The binder covered a mostly helical face of protein MIX23 from Strongyloidea, where exposed hydrophobic side chains lay among polar and charged ones. It was a 64-residue minibinder that presented two helices to this surface. All structures and binding effects described here came from computation, and none was measured.

Target sequence: MSSSAQVDCKDLAAFMTRLGALRKADDSVIIELNDALPTQSFHPKNSRATCEHVGKRLAELQLERIALIERCLSENQQQENSVPQGTMEARLLRNTIRQIRAEFEVEEIIGARTRKAVDERCGKIF

Starting binder: RRRRIRLFYRYFEDSLQQLVNNFRYYVRLLRSGASEEALREMERIIINHFRDIFRDFLEFLRSQ

A model of the two together, with the target as the first chain:
């Protein structure tokens, strides 16, 4: 397992690649939930421990994504503050900041969807 | 001047890739049967992103 290197926040493509990888990691957790808790039969296999584990893993993944978005937003904002206004560099930084900030809106969609998936399998039993 | 053009094209290309990535996520939502609300929110994000990219391009052309 390679150690995780910090993403260079000045490279928007690197930021998006890392964020995308973290978003795809949710798929593995949802597969685990589906395997452990079949959708419609009444089986006592569903346990609080499994539901808490899946919920925690999804929350941890989202916290990692939020931390990445926050760090890259902050670093680009700091770089914008060090560049004279009216320059092309300042304009490109403002545009980059807007694009990074928009990823919070996508995270809201992801969060609502993962909450629904967990609730469908776990909330009805508890 | 040429540096400014190169910097903008790098930004523009990266922004288009971000738009493509968001559209791919929208397709995943469709295939997984996501709610109408989730689809509308993702559509809004994509439309706003497209408008932002178009505005950024027009601003660049005007500055040349």
């Amino acid at each position: 397992m390679s150690s995780s290197a910090q993403v260079d926040c000045k490279d928007l493509a690197a930021f998006m690649t890392r964020l995308g990888a973290l978003r795809k990691a949710d798929d593995s957790v949802i597969i685990e939930l589906n395997d452990a808790l079949p959708t419609q039969s009444f089986h006592p296999k569903n346990s609080r421990a499994t539901c808490e584990h899946v919920g925690k893993r999804l929350a941890e993944l989202q916290l990692e994504r939020i931390a990445l978005i926050e760090r890259c937003l902050s670093e680009n904002q700091q770089q914008e503050n060090s560049v004279p206004q009216g320059t092309m560099e300042a304009r490109l930084l403002r545009n980059t900041i807007r694009q990074i900030r928009a990823e919070f809106e996508v995270e809201e969609i992801i969060g609502a969807r993962t909450r629904k998936a967990v609730d469908e399998r776990c909330g009805k039993i508890f | 001047r040429r540096r400014r053009i190169r910097l903008f094209y790098r930004y523009f290309e990266d922004s288009l890739q971000q738009l493509v990535n968001n559209f791919r996520y929208y397709v995943r939502l469709l295939r997984s049967g996501a709610s109408e609300e989730a689809l509308r929110e993702m559509e809004r994000i994509i439309i706003n992103h497209f408008r932002d990219i178009f505005r950024d391009f027009l601003e660049f052309l005007r500055s040349q």

Every swap was made in the binder, on the best design so far.

## Variant 1: Tyr11→Ala

If tested, Tyr11→Ala would be expected to come out behind the starting design. On the binder's first helix, tyrosine had rested against target Leu92, Asn95 and Gln99 and hydrogen-bonded to Gln99. Alanine offered neither a broad ring nor a hydroxyl, which probably mattered, although the variant could not be placed reliably on the target.

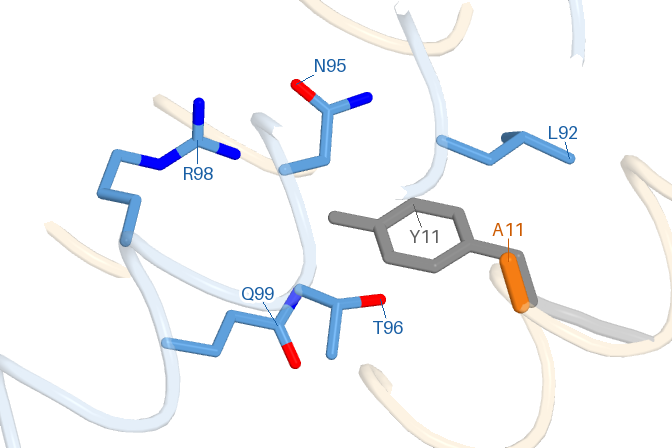
Tyr11→Ala laid onto the earlier pose near target Leu92, Asn95 and Gln99, with the old side chain gray, the new one orange and target residues blue. Here and below, any dashes link polar atoms that lie close in one sampled model; the text goes by what most predictions agree on, which may be fewer bonds.

## Variant 2: Ile45→Val

Ile45→Val made the binder less sticky toward the target in the prediction. Isoleucine, on the second helix, had leaned on target Glu105 and Val106. Valine, one carbon smaller, may have underfilled that space, but its modeled position was too uncertain to tell.

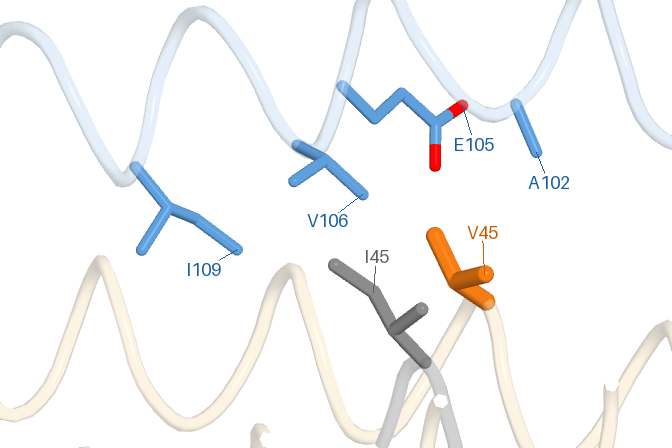
Ile45→Val beside target Ala102, Glu105, Val106 and Ile109.

## Variant 3: Gln18→Trp

For Gln18→Trp, the computed binding verdict was neutral. Like glutamine, tryptophan touched target Met16 and Gln99 and hydrogen-bonded to Glu103. The bond to the Gln99 backbone disappeared, while binder Asn21 picked up contact with Met16. Gains and losses may have canceled, and Gln18 stayed.

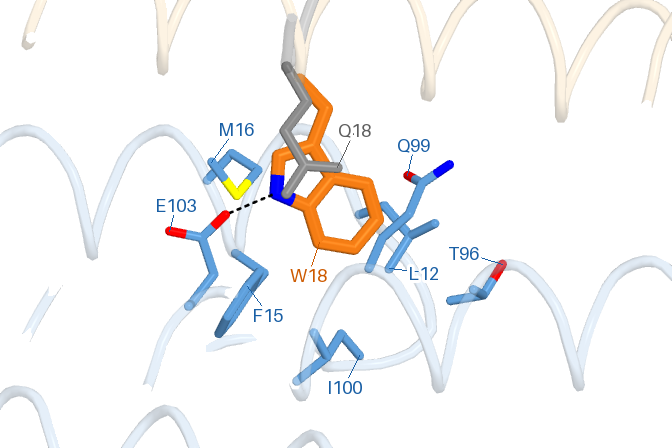
Gln18→Trp among target Met16, Gln99 and Glu103.

## Variant 4: Arg10→Asp

Modeling suggested that Arg10→Asp loosened binding relative to the starting design. This first-helix arginine had only grazed target Asp11. Putting a negative charge near that acid could have caused repulsion, though no dependable arrangement of the complex emerged to confirm it.

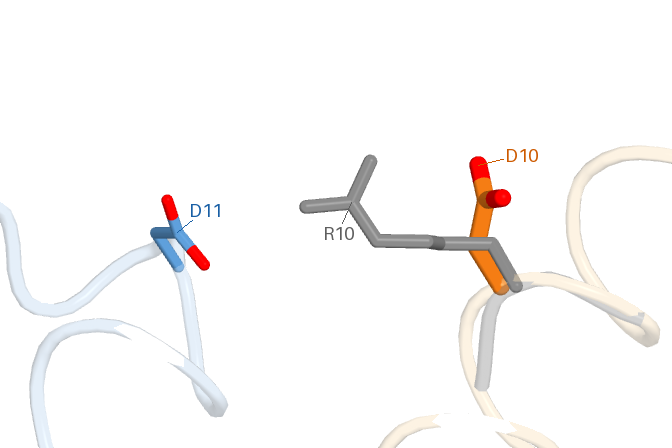
Arg10→Asp laid onto the earlier pose near target Asp11.

## Variant 5: Gln18→Arg

The Gln18→Arg variant was predicted to bind far more avidly than the starting design. Arginine preserved the contacts with target Met16 and Gln99, including the backbone hydrogen bond, and added a hydrogen bond to the Gln99 side chain. With target Glu103 it formed a salt bridge where glutamine had offered a neutral hydrogen bond, and binder Asn22 now bonded to Glu103 too.

A long side chain with a positive tip apparently suited a site where a methionine lay near an acid. Arg18 was carried forward.

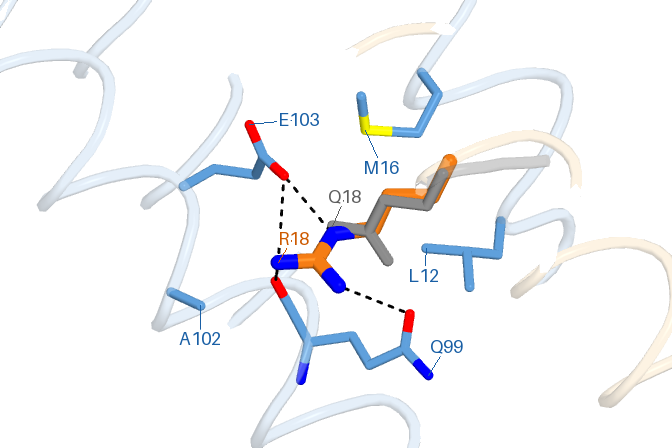
Gln18→Arg among target Met16, Gln99 and Glu103.

## Variant 6: Ser15→Leu

Between the best design so far and Ser15→Leu, the predicted better binder was the former, by a wide margin. Serine, on the first helix, had hydrogen-bonded to target Gln99. Leucine could not make that bond and may have crowded the site, though its placement was unreliable.

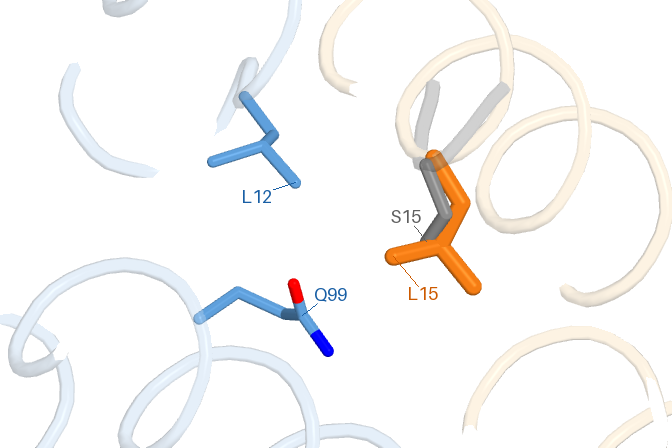
Ser15→Leu near target Leu12 and Gln99.

## Variant 7: Ser15→Met

In a test, Ser15→Met would be expected to fall far behind the best design so far. Methionine traded serine's hydrogen bond for contact with target Leu12 and Gln99. Binder Tyr11 also lost its bond to Gln99, and binder Arg3 its salt bridge with target Glu89, suggesting that the extra bulk disturbed how the helix sat.

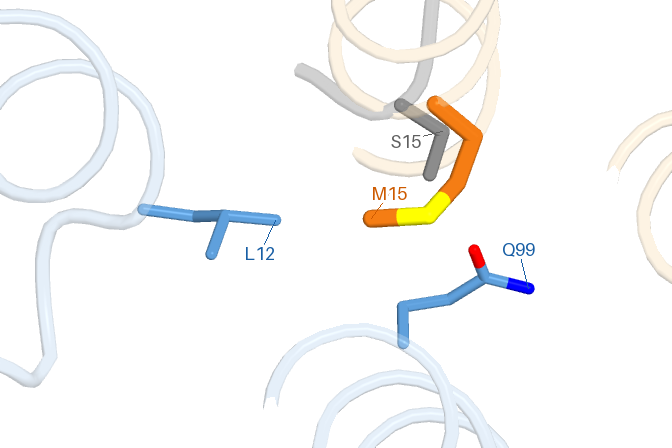
Ser15→Met against target Leu12 and Gln99.

## Variant 8: Ile45→Met

Ile45→Met left the binder less sticky, according to the model. Methionine kept contact with target Glu105 but reached Ala102 in place of Val106. Since valine had also fallen short here, the site seemed to prefer isoleucine's particular size and branched shape.

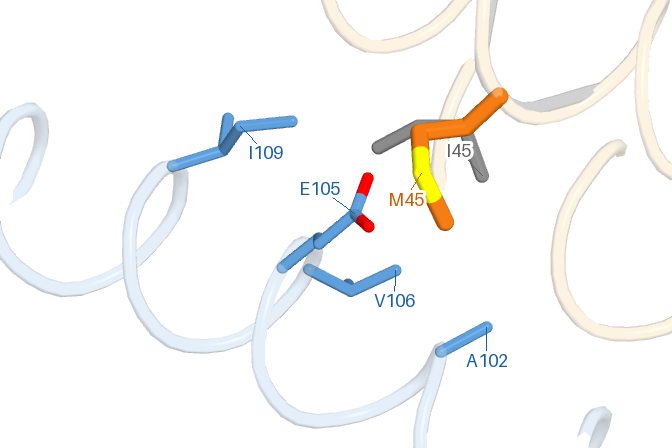
Ile45→Met beside target Ala102, Glu105 and Val106.

## Variant 9: Phe8→Trp/Arg18→Gly/Ala38→Val

The predicted verdict on Phe8→Trp/Arg18→Gly/Ala38→Val was unfavorable. On the first helix, Trp8 extended phenylalanine's contact with target Leu92 to Met88 and Arg91. On the second, Val38 just brushed target Ile109, as alanine had. Gly18 gave up the bonds to target Gln99 and Glu103, and binder Arg3, Ser32 and Phe60 lost contacts too. Removing arginine was a plausible cause, but the swaps were not separated.

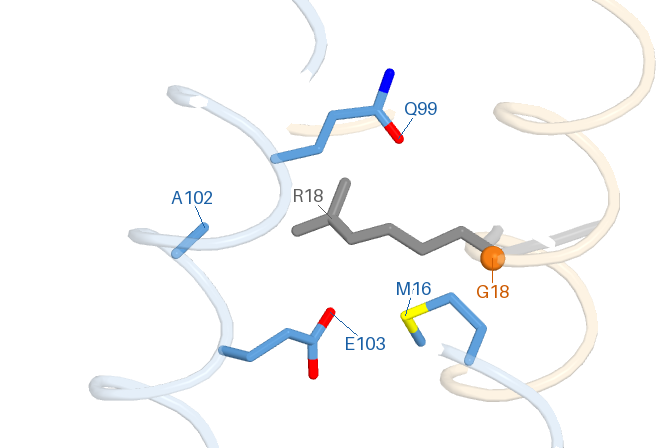
Arg18→Gly near target Met16, Gln99 and Glu103.

## Variant 10: Ser15→Asn

The calculations suggested that Ser15→Asn greatly loosened binding. Asparagine could in principle have replaced serine's hydrogen bond to target Gln99, but the model found no trustworthy fit. With polar and hydrophobic replacements both faring poorly, limited room looked like the common problem.

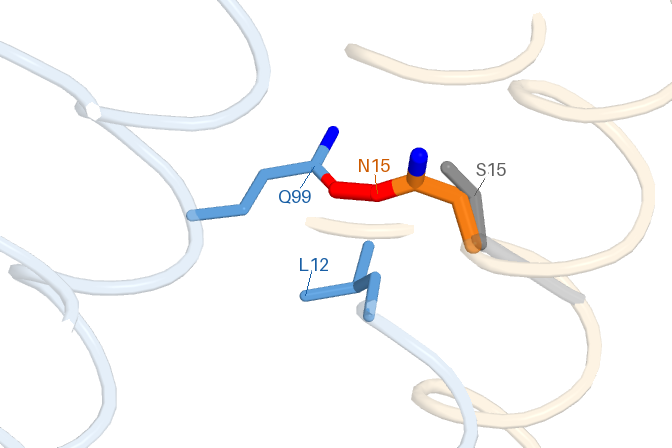
Ser15→Asn near target Leu12 and Gln99.

## Variant 11: Asp14→Val/Arg18→Glu/Asp52→Asn

The Asp14→Val/Arg18→Glu/Asp52→Asn variant was predicted to bind far less avidly than the best design so far. Val14, on the first helix, still touched target Leu12 and Ala13 and removed a like-charge pairing with target Asp11. However, Glu18 put an acid beside target Glu103, and Asn52, on the second helix, lost the salt bridge to target Arg98. Binder Arg3, Tyr11 and Asn22 also lost polar contacts. Together, these costs probably outweighed any relief at position 14.

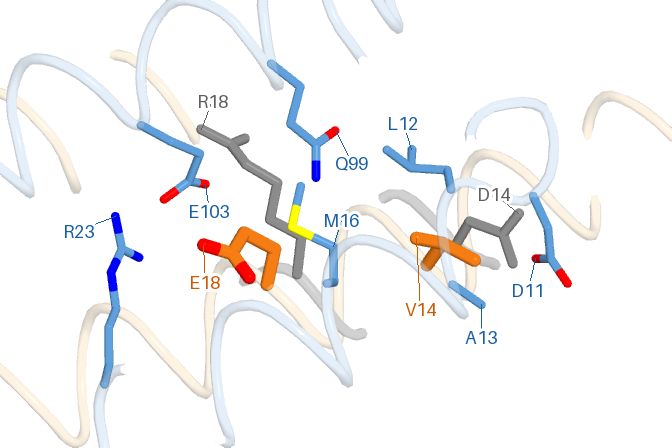
Arg18→Glu and Asp14→Val near target Asp11, Leu12, Ala13 and Glu103.

## Variant 12: Asn22→Tyr/Leu29→Phe/Asp52→Leu

Set against Asn22→Tyr/Leu29→Phe/Asp52→Leu, the best design so far was predicted to be much the better binder. On the first helix, Tyr22 kept the hydrogen bond to target Glu103 and lay against it and Val106, while Phe29 added target Ile109 to its contact with Arg113. Leu52 still touched target Arg98 but could not pair with its charge.

Binder Phe8 also lost target Leu92, and binder Met42 lost Val106. The added bulk or the missing salt bridge could have been responsible.

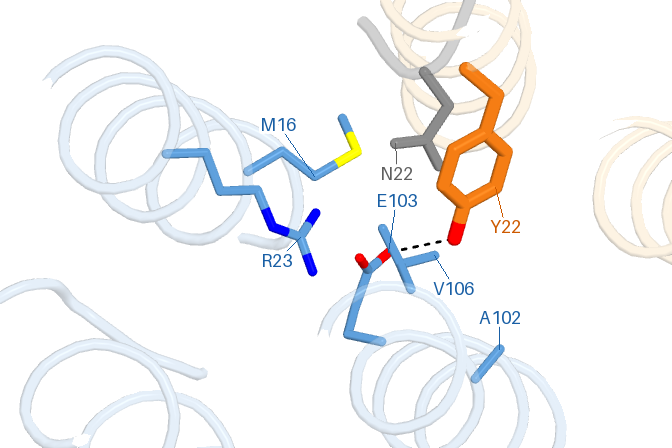
Asn22→Tyr beside target Ala102, Glu103 and Val106.

## Variant 13: Met42→Glu

Met42→Glu would be expected to trail far behind the best design so far if tested. Methionine, on the second helix, had covered target Val106 and Ile109. The variant's docking was uncertain, but a carboxylate would likely have paid a heavy price for shedding water against those hydrophobic residues.

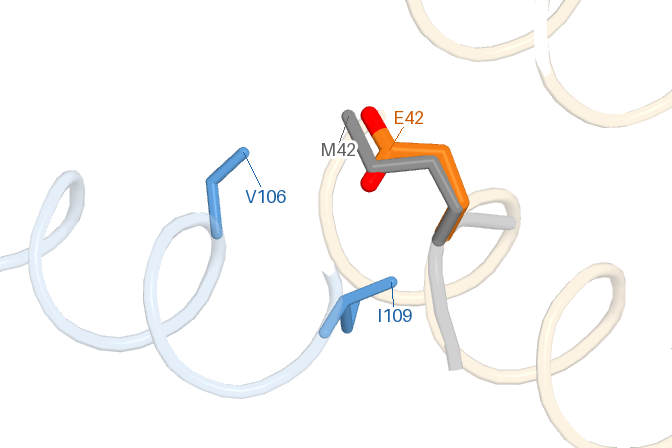
Met42→Glu laid onto the earlier pose near target Val106 and Ile109.

## Variant 14: Ser15→Tyr

In the prediction, Ser15→Tyr made the binder much less sticky. Tyrosine had a hydroxyl, like the serine that bonded to target Gln99, but carried it beyond a large ring. Crowding again seemed plausible, although no convincing binding geometry was found.

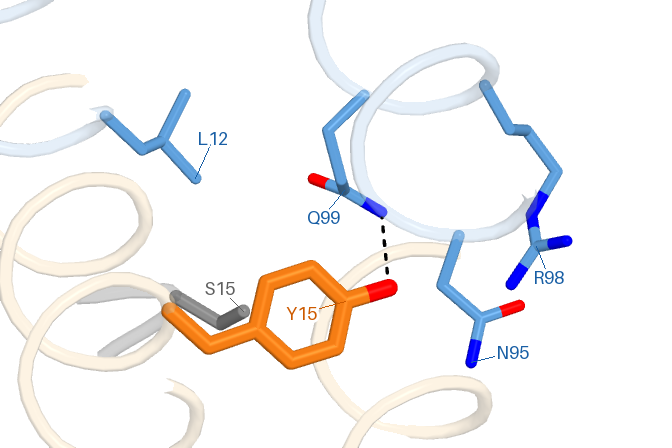
Ser15→Tyr near target Leu12, Asn95, Arg98 and Gln99.

## Variant 15: Ser15→Pro

For Ser15→Pro, the modeled verdict was strongly unfavorable. Proline was compact, but it lacked both the hydroxyl that had reached target Gln99 and the backbone NH that supports a helix. It may have distorted the first helix, though the complex was too uncertain to show this.

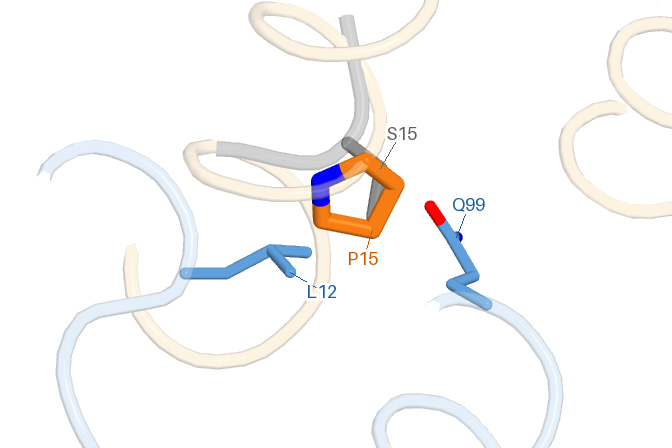
Ser15→Pro laid onto the earlier pose near target Leu12 and Gln99.

## Variant 16: Ala38→Leu

The modeled complex suggested that Ala38→Leu tightened binding. Alanine had scarcely reached target Ile109, whereas leucine settled against Ile109, Ala112 and Arg113. Binder Ser63 also gained a hydrogen bond to target Arg91. Leucine seemed long enough to cover a patch that alanine, and valine in variant 9, had left open. Leu38 was carried forward alongside Arg18.

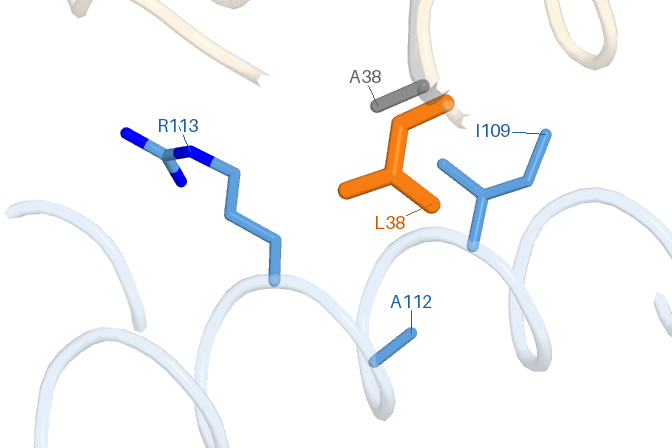
Ala38→Leu against target Ile109, Ala112 and Arg113.

## Variant 17: Arg18→Glu

The Arg18→Glu variant was expected to bind far less avidly than the best design so far. Arginine had hydrogen-bonded to target Gln99 and formed a salt bridge with Glu103. Glutamate could not be positioned with confidence, but repulsion from Glu103 was the likely explanation. Made alone, this reversal showed that variant 11 had contained at least one swap predicted to be very costly.

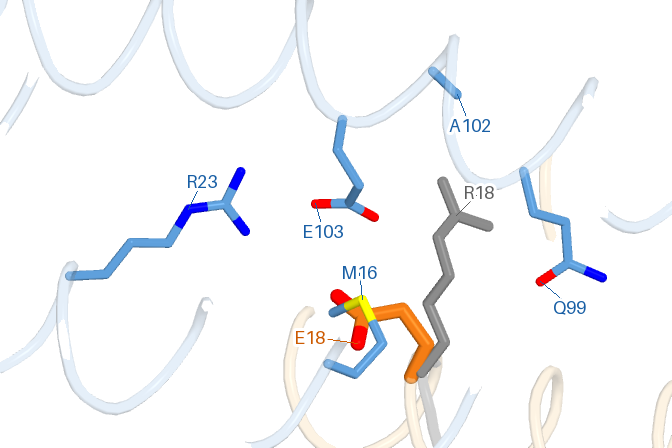
Arg18→Glu laid onto the earlier pose near target Met16, Gln99 and Glu103.

## Variant 18: Ser15→Ala/Asn22→Trp/Glu41→Arg

Between the best design so far and Ser15→Ala/Asn22→Trp/Glu41→Arg, the predicted better binder was the variant, by a wide margin. Trp22 retained a hydrogen bond to target Glu103 and spread its ring over Ala102, Glu103 and Val106. Arg41, on the second helix, kept contact with target Ile109 and gained a salt bridge to Glu108. Binder Leu7 newly engaged target Met88, Glu89 and Leu92, while binder Arg18 lost its bond to the Gln99 backbone.

Ala15 only skimmed target Gln99, so serine's hydrogen bond was dispensable in this combination, consistent with small size mattering more. No swap could be credited individually, and all three were carried forward.

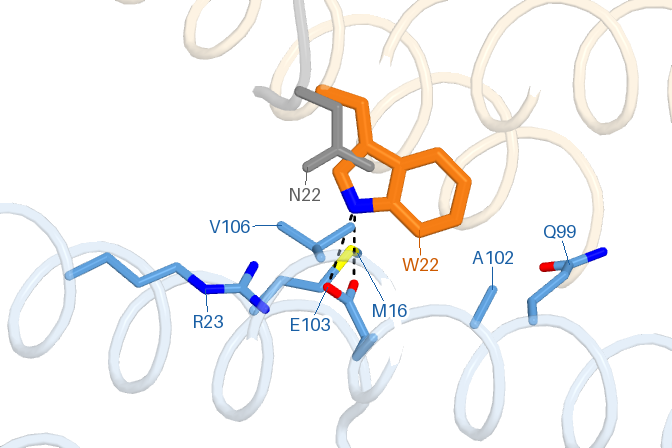
Asn22→Trp against target Ala102, Glu103 and Val106.

## Variant 19: Tyr11→Phe/Leu29→Ile/His49→Leu

If tested, Tyr11→Phe/Leu29→Ile/His49→Leu would be expected to land far behind the best design so far. Phenylalanine lacked the hydroxyl that had bonded to target Gln99. Isoleucine changed the branching where Leu29 had met target Arg113, and leucine replaced a polar second-helix histidine that had touched Gln99. Less polar surroundings may have suited Gln99 poorly, but with three swaps and an unresolved binding mode, the cause remained open.

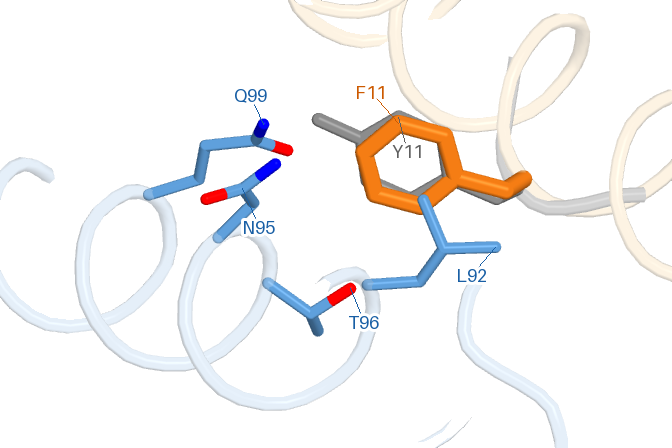
Tyr11→Phe laid onto the earlier pose near target Leu92, Asn95 and Gln99.

## What the target favored

The best design overall was variant 18, which combined Ser15→Ala/Gln18→Arg/Asn22→Trp/Ala38→Leu/Glu41→Arg. It was predicted to bind far better than the start, with a confidently modeled interface.

Final binder: RRRRIRLFYRYFEDALQRLVNWFRYYVRLLRSGASEELLRRMERIIINHFRDIFRDFLEFLRSQ

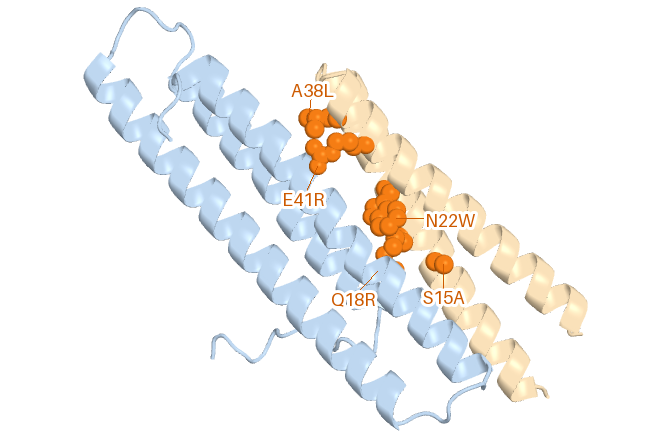
The whole final complex, with the target pale blue, the binder pale orange and side chains that differ from the start as orange spheres.

Around target Gln99 and Glu103, the predictions favored arginine at binder position 18, tyrosine at 11 and a small, helix-compatible residue at 15. Along target Val106 and Ile109, they favored hydrophobic side chains of suitable reach and shape: binder Leu38, Met42 and Ile45. Binder Trp22 and Arg41 fitted the same face, with a ring over Val106 and a positive charge beside Glu108, but were supported only as part of a combination.

Binder Leu7, Phe8 and Phe60 covered the patch around target Met88 and Leu92, and binder Asp52 paired with target Arg98, though none was tested alone. The predictions argued against acids at binder positions 10, 18 and 42, larger residues or proline at 15, alanine at 11, and valine or methionine at 45.